# A nanobody against ribonuclease VapC

We started from a nanobody modelled against a helix-rich surface of ribonuclease VapC from Nevskiaceae. Every structure and every verdict on binding here was computed, not measured.

The target: MKYLLDSNIVVAAIKGRLPVAVRLSSMRPGDIAVPIIAKMEAEMALRADTRAQNRYGKLLREFFANVRVLDFGAAEAQHAITLGGYQRQGGGAPMDNYNLLVAATALAHQLVLVTDDTLAFADVPGLDVENWLRAAV

The starting nanobody: EVQLQESGGGLVQAGGSLRLSCAASGSSKDFPIMGWYRQAPGKQREVVAVIDYLWFDNYVDSVKGRFTISRDNAKNTVYLQMNSLKPEDTAVYYCNVLTFRGGIFQEWGKGTLVTVSS

The predicted pose of the binder on its target:
């Protein structure tokens, strides 16, 4: 495992967005993981839009059935506790709860986080971040 | 294993048209994303177009309005209709498929040469 995909990247992959499709075409089986938080977020987003659910719901289910989904357990929680303490002490901008849990999962597994929302993670120590939807991060 | 076979390449004059085909065969029949890439001499392979199994397509800007990707899911075949061809479209064109079955898995065709003369 090398990359952890945020929900916005999973949705882009399902929709065949060119920059994401290109990166996936160079990957090996098992290079990709998704945090359970991003799976939850992607499924909730599709179910909120009947047209999107009808178009992509089956494909999204097939995607999650065939890539590794990382649970959020004690190791991830410890990273979230440490990161939350760092931010409360003025060590970077506060994160929303979903982003905190996603960052903690990436840190716990030493994975590169792939997200279109790179600014939300810019101040996380030890976290490598890439944006496959844009040229710069 | 999945095997990809491209056809339809050749020599054509600028302003002409070609239609590329790529048939996928083997044990897997479900390809969420199929696509065409090209590699010109001395350049890196670049994306041309991709299409998902619901026929939503995406194109690199340089071919928009000139190229059309399509697929036949029953035959596991992807097509590239190339119109208004330019000398800069000269390249080896490769078919690619992505599947989520067994993890993210991709296969490449052997390529078909397209030469556009001025």
């Amino acid at each position: 495992m090398k990359y952890l995909l945020d929900s916005n990247i999973v949705v882009a992959a399902i929709k065949g967005r060119l920059p994401v499709a290109v990166r996936l075409s160079s990957m090996r089986p098992g290079d990709i993981a998704v945090p359970i938080i991003a799976k939850m977020e992607a499924e909730m987003a599709l179910r909120a839009d009947t047209r999107a659910q009808n178009r992509y719901g089956k494909l999204l289910r097939e995607f999650f059935a065939n890539v590794r989904v990382l649970d959020f357990g004690a190791a991830e929680a410890q990273h979230a506790i440490t990161l939350g303490g760092y931010q409360r002490q003025g060590g970077g901008a506060p994160m929303d709860n979903y982003n905190l849990l996603v960052a903690a999962t990436a840190l716990a597994h030493q994975l590169v986080l792939v997200t279109d929302d790179t600014l939300a993670f810019a101040d996380v120590p030890g976290l490598d971040v890439e944006n496959w939807l844009r040229a710069a991060v | 294993e999945v095997q990809l076979q491209e056809s339809g390449g050749g020599l054509v004059q600028a302003g002409g048209s070609l239609r590329l085909s790529c048939a996928a065969s083997g044990s897997s029949k479900d390809f969420p994303i199929m696509g065409w890439y090209r590699q010109a001499p001395g350049k890196q392979r670049e994306v041309v177009a991709v299409i998902d199994y619901l026929w939503f397509d995406n194109y690199v800007d340089s071919v928009k309005g000139r190229f059309t990707i399509s697929r036949d899911n029953a035959k596991n075949t992807v097509y590239l209709q190339m119109n208004s061809l330019k000398p800069e479209d000269t390249a080896v064109y490769y078919c690619n498929v992505l599947t989520f079955r067994g993890g993210i898995f991709q296969e490449w065709g052997k390529g078909t040469l397209v030469t556009v003369s001025s």

Residues are numbered sequentially along each chain, not by an antibody scheme.

The binder's CDR3 lay across the target's Leu24, Pro29, Ile32, Phe63 and Val67, with backbone hydrogen bonds to Asn66. CDR1 touched the target's Leu59, CDR2 rested on Leu18 and Arg55, and the framework reached Leu18, Val22 and Ser25. Each variant was built on the best design so far, which I'll call the parent.

## CDR3 and its neighbours

Adding Ile104 to Arg and Gln106 to Ser to the binder made predicted binding much tighter, and this variant became the parent. Ile104 had packed on the target's Leu24, Ile32 and Val67, whereas arginine only grazed Arg28 and Pro29. Serine kept glutamine's contact with the target's Ser25 and added a hydrogen bond to its backbone. Nearby, the binder's Phe105 reached Phe63, and its Arg101 formed a salt bridge with Glu62. This variant alone could not tell us which edit mattered.

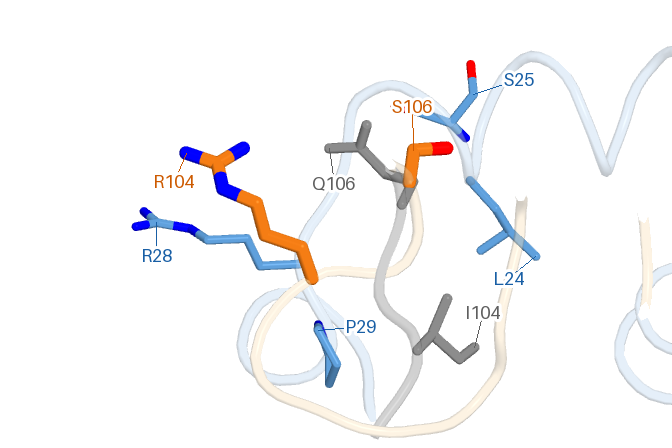
Ile104 to Arg and Gln106 to Ser near the target's Leu24, Ser25, Arg28 and Pro29, with the old binder laid onto the new pose (old side chains gray, new ones orange, target residues blue). Each close-up shows one of several predicted models, with close polar atoms joined by dashes; the text counts only contacts that most of the models share.

Leu98 to Tyr with Phe100 to Val was worth a look, because the pair severely impaired predicted binding. Leu98 had covered the target's Ala21 and Leu24, and Phe100 its Ile14, Glu62 and Phe63. The variant had no reliable pose, so crowding by tyrosine and a gap left by valine remained guesses.

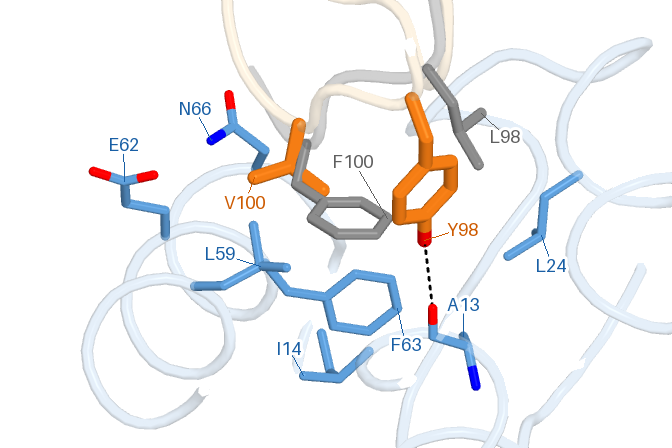
Leu98 to Tyr and Phe100 to Val, with the target's Ile14, Leu24, Glu62 and Phe63.

With Pro32 to Leu, in CDR1, there was reason to expect weaker binding. Both side chains touched the target's Leu59, though the binder's Arg101 no longer packed on Glu62. Proline restricts the backbone, so it may have been holding the loop in a useful shape.

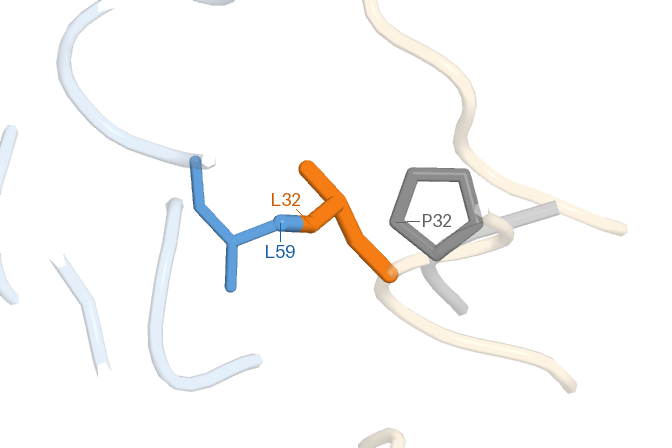
Pro32 to Leu beside the target's Leu59.

Phe105 to Val was unfavorable for predicted binding. The ring had spanned the target's Leu24, Met27, Arg28, Pro29, Ile32, Phe63 and Val67, while valine reached only Leu24 and Met27. It was probably too small for this broad, largely hydrophobic patch.

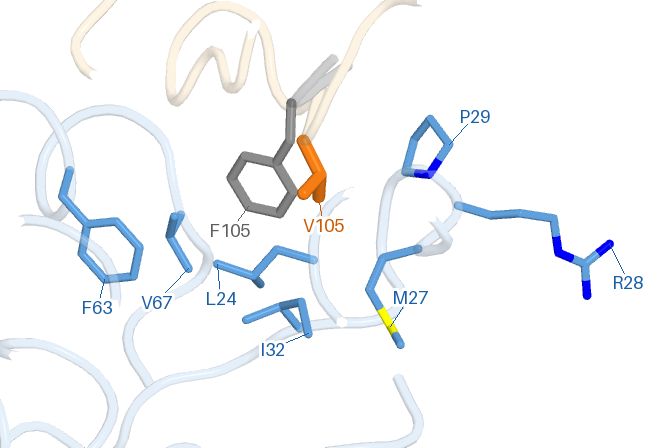
Phe105 to Val among the target's Leu24, Met27, Pro29, Ile32 and Phe63.

Introducing Ser106 to Arg made modelled binding far weaker. Serine had sat against the target's Ser25 and bonded to its backbone; with arginine, no trustworthy pose emerged. A long, charged side chain may not fit so close to that helix.

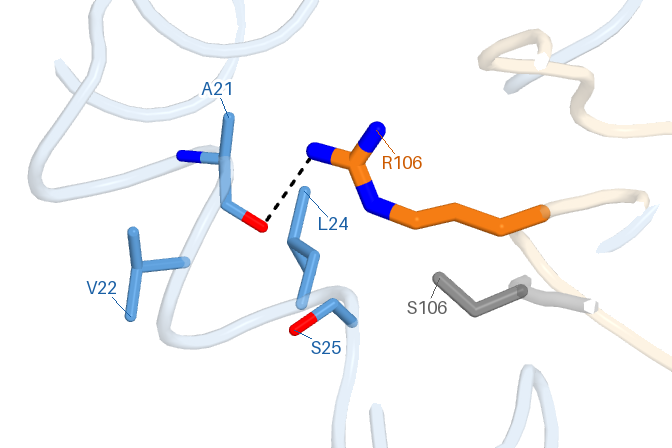
Ser106 to Arg near the target's Ala21, Val22, Leu24 and Ser25.

Phe100 to Met deserved a look, because it impaired predicted binding. Methionine kept the packing on the target's Ile14 and Phe63 and the backbone hydrogen bond to Asn66, but did not pack on Glu62. I'd infer that a flexible chain filled this site less well than a flat ring.

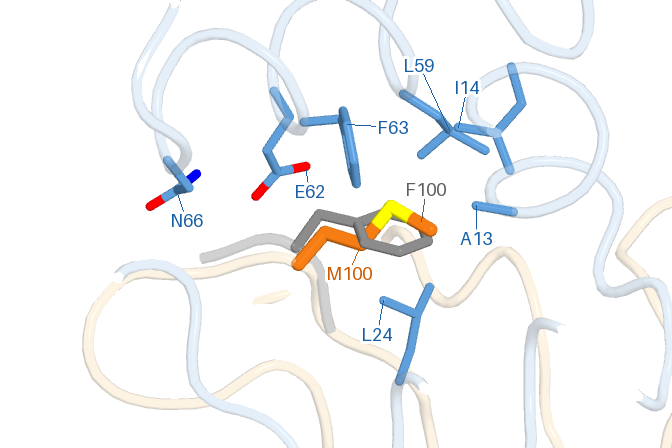
Phe100 to Met, with the target's Ile14, Glu62, Phe63 and Asn66.

Asp52 to Ile, in CDR2, together with Phe100 to Gln gave us reason to expect much weaker binding. Asp52 had only brushed the target's Arg55 and Tyr56, and no dependable pose was found for the variant. Polar glutamine plausibly suited Phe100's hydrophobic site poorly, but we could not separate the edits.

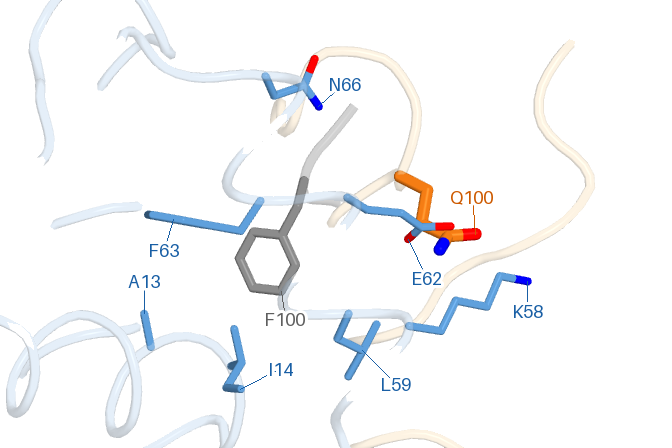
Phe100 to Gln near the target's Ile14, Leu59 and Phe63, with the variant laid onto the earlier design's pose.

Arg104 to Val was roughly neutral for predicted binding, so the parent stayed. Arginine had hardly met the target, and valine contributed a backbone hydrogen bond to the target's Asn66, while the binder's Phe100 lost its own. Arginine's charge seemed dispensable.

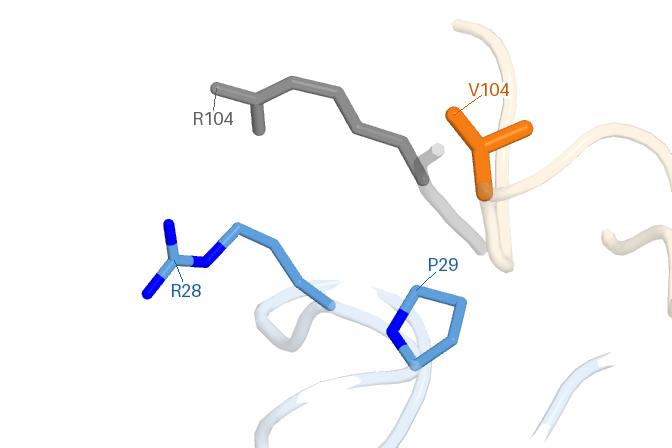
Arg104 to Val beside the target's Arg28 and Pro29.

Adding Gly102 to Glu and Phe105 to Leu weakened predicted binding sharply. Glutamate, like glycine, only skimmed the target's Asn66. Leucine kept part of the ring's patch but lost Leu24, Phe63 and Val67, and the binder's Arg101 lost its salt bridge. That fitted a need for a large ring at 105, though replacing a flexible glycine may also have hurt.

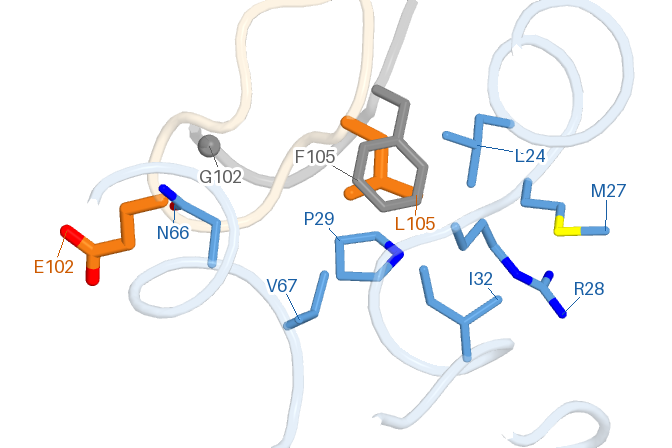
Gly102 to Glu and Phe105 to Leu, with the target's Leu24, Pro29, Ile32, Asn66 and Val67.

Phe100 to Leu with Phe105 to Tyr merited a look, because it greatly impaired modelled binding. Both original rings had met the target's Phe63, and the variant had no convincing pose. Leucine offers less surface and tyrosine adds a polar hydroxyl; either could have been responsible.

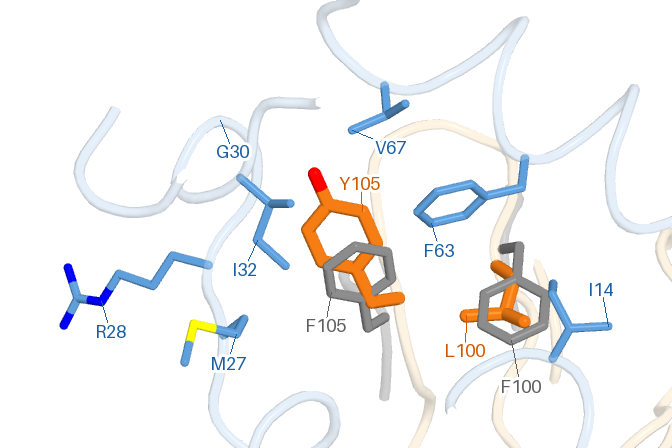
Phe100 to Leu and Phe105 to Tyr, with the target's Ile14, Met27, Ile32 and Phe63.

For Gly102 to Arg with Ser106 to Asp, we had reason to expect far weaker binding. Arginine found no lasting contact, and aspartate touched the target's Ser25 without serine's hydrogen bond. The binder's Phe100 also left Ile14, and its Phe105 left Phe63, suggesting that one or both edits unsettled the loop.

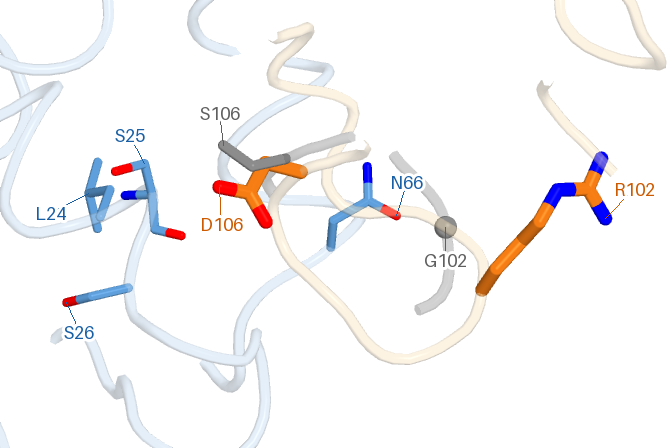
Gly102 to Arg and Ser106 to Asp near the target's Leu24, Ser25 and Asn66.

Arg104 to Ile was about neutral for predicted binding, and we kept the parent. Isoleucine packed on the target's Ile32, Phe63, Asn66 and Val67, much more than arginine had, although some contacts elsewhere were lost. Notice that this restored the starting residue, leaving Ser106 as the only difference from the start. The first variant's gain therefore appeared to come from Gln106 to Ser.

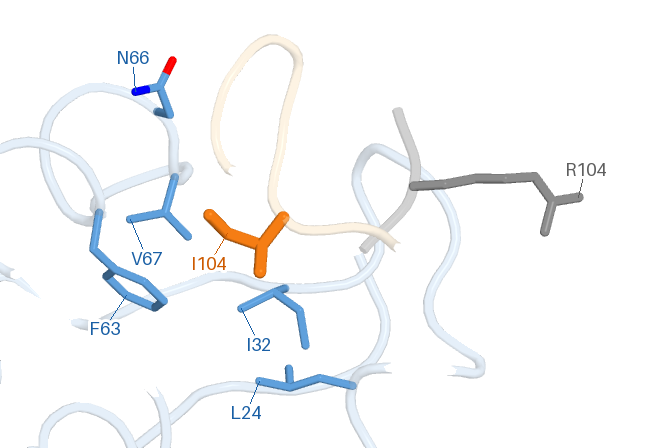
Arg104 to Ile among the target's Ile32, Phe63, Asn66 and Val67, with the old binder laid onto the new pose.

Introducing Arg101 to Asn made predicted binding tighter, and this variant became the parent. Asparagine still packed on the target's Glu62 but gave up the salt bridge, and the binder's Ser106 lost its hydrogen bond to Ser25. The contacts did not explain the gain.

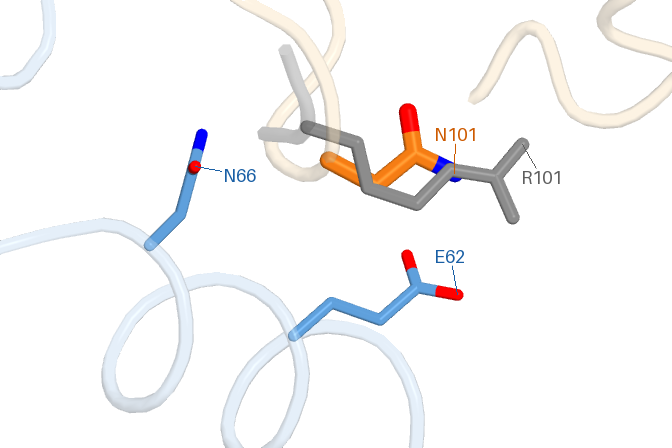
Arg101 to Asn beside the target's Glu62 and Asn66.

## CDR1

Ile33 to Gln was worth examining, because it badly impaired predicted binding. Isoleucine had packed on the target's Gly16, whereas glutamine only grazed Gly16 and Ala21. The binder's Leu98 also came away from Ala21 and Leu24, so the hydrophobic isoleucine may have supported the neighbouring packing.

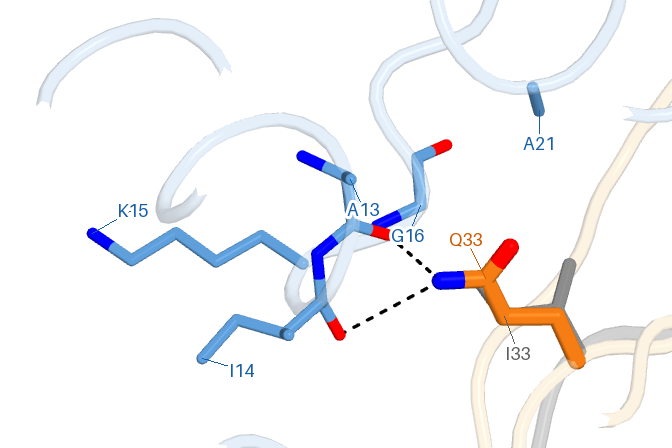
Ile33 to Gln near the target's Ile14, Gly16 and Ala21.

Pro32 to Leu, now on the Asn101 parent, gave reason to expect much weaker binding. Contact with the target's Leu59 survived, but in the binder's CDR3, Phe100 lost Ile14, Phe105 lost Phe63, and Gly102 lost its hydrogen bond to Asn66. The effect seemed to spread beyond CDR1.

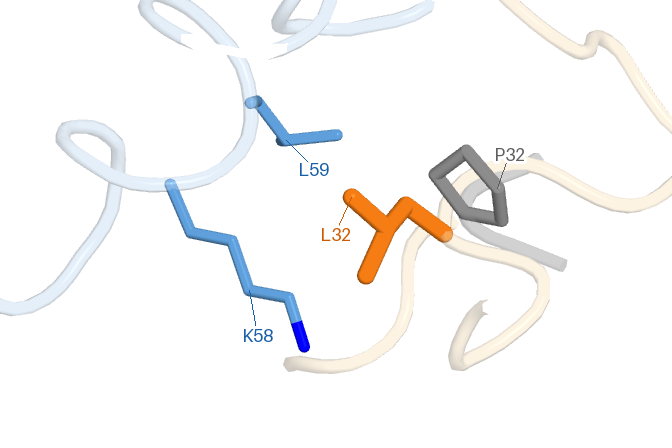
Pro32 to Leu beside the target's Lys58 and Leu59.

Pro32 to Ile was strongly unfavorable for predicted binding. Isoleucine also touched the target's Leu59, and the binder's Gly102 again lost its bond to Asn66. Since neither hydrophobic replacement matched proline, its shape or rigidity probably mattered more than that contact alone.

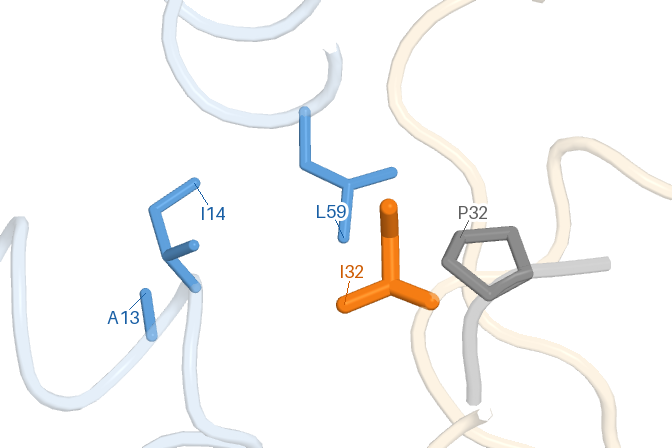
Pro32 to Ile near the target's Ala13, Ile14 and Leu59.

## CDR2 and CDR3

Adding Trp55 to Gly to the binder's CDR2 made predicted binding tighter, and this variant became the parent. Neither residue made steady contact with the target, so the contacts offered no explanation. Glycine may have eased the turn between the binder's Leu54 and Phe56, but that is speculation.

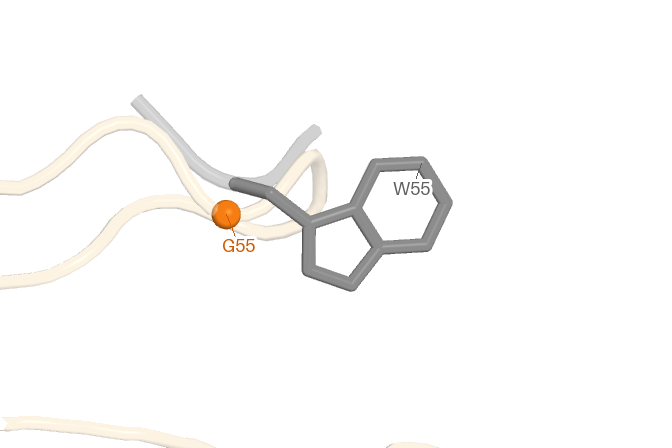
Trp55 to Gly, with no target residue close enough to be drawn.

Phe100 to Gln with Gly103 to Ile was worth a look, because it heavily impaired predicted binding. Phe100 had packed on the target's Ile14, Leu59 and Phe63, while Gly103 lay lightly against Arg28 and Pro29. The variant had no credible pose. Losing the ring, stiffening the loop, or both could account for that.

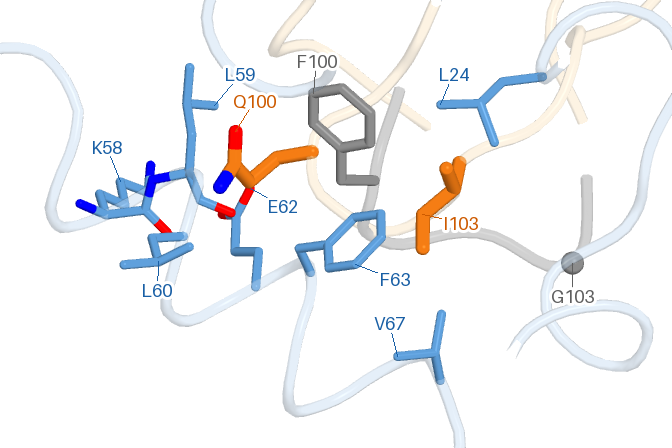
Phe100 to Gln and Gly103 to Ile near the target's Leu24, Leu59, Phe63 and Val67, with the variant laid onto the earlier design's pose.

## The whole interface

The best design carried Trp55 to Gly, Arg101 to Asn, Ile104 to Arg and Gln106 to Ser. It had a confidently modelled interface and far better predicted binding than the start.

Its sequence: EVQLQESGGGLVQAGGSLRLSCAASGSSKDFPIMGWYRQAPGKQREVVAVIDYLGFDNYVDSVKGRFTISRDNAKNTVYLQMNSLKPEDTAVYYCNVLTFNGGRFSEWGKGTLVTVSS

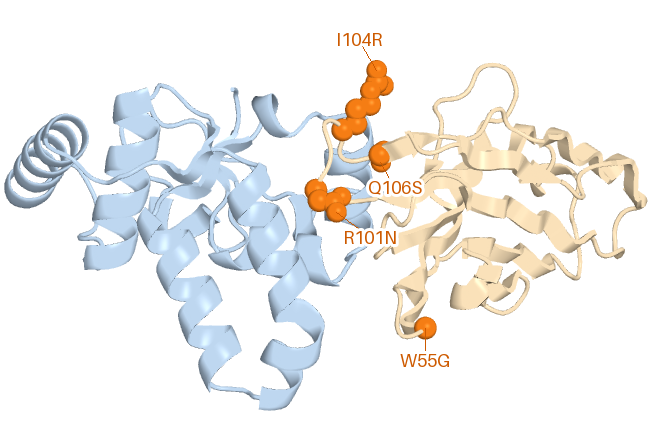
The final complex, with the target pale blue, the binder pale orange and side chains that differ from the start as orange spheres.

So what does this target want? The predictions favored two phenylalanines in the binder's CDR3: Phe100 against the target's Ile14, Leu59 and Phe63, and Phe105 across the patch around Leu24, Pro29 and Ile32. They favored a small serine at 106 against the target's Ser25, even without a persistent hydrogen bond, and proline at 32 and hydrophobic isoleucine at 33 in CDR1.

They also preferred asparagine to arginine at binder position 101 and glycine to tryptophan at 55, for unclear reasons, while 104 accepted arginine, valine or isoleucine. The binder's Leu98, Asp52, Gly102 and Gly103 changed only in paired edits, so keeping them is simply the cautious choice. Above all, the predictions argued against trading either ring for a smaller side chain, putting a long side chain at 106, replacing Pro32 with leucine or isoleucine, or putting polar glutamine at 33.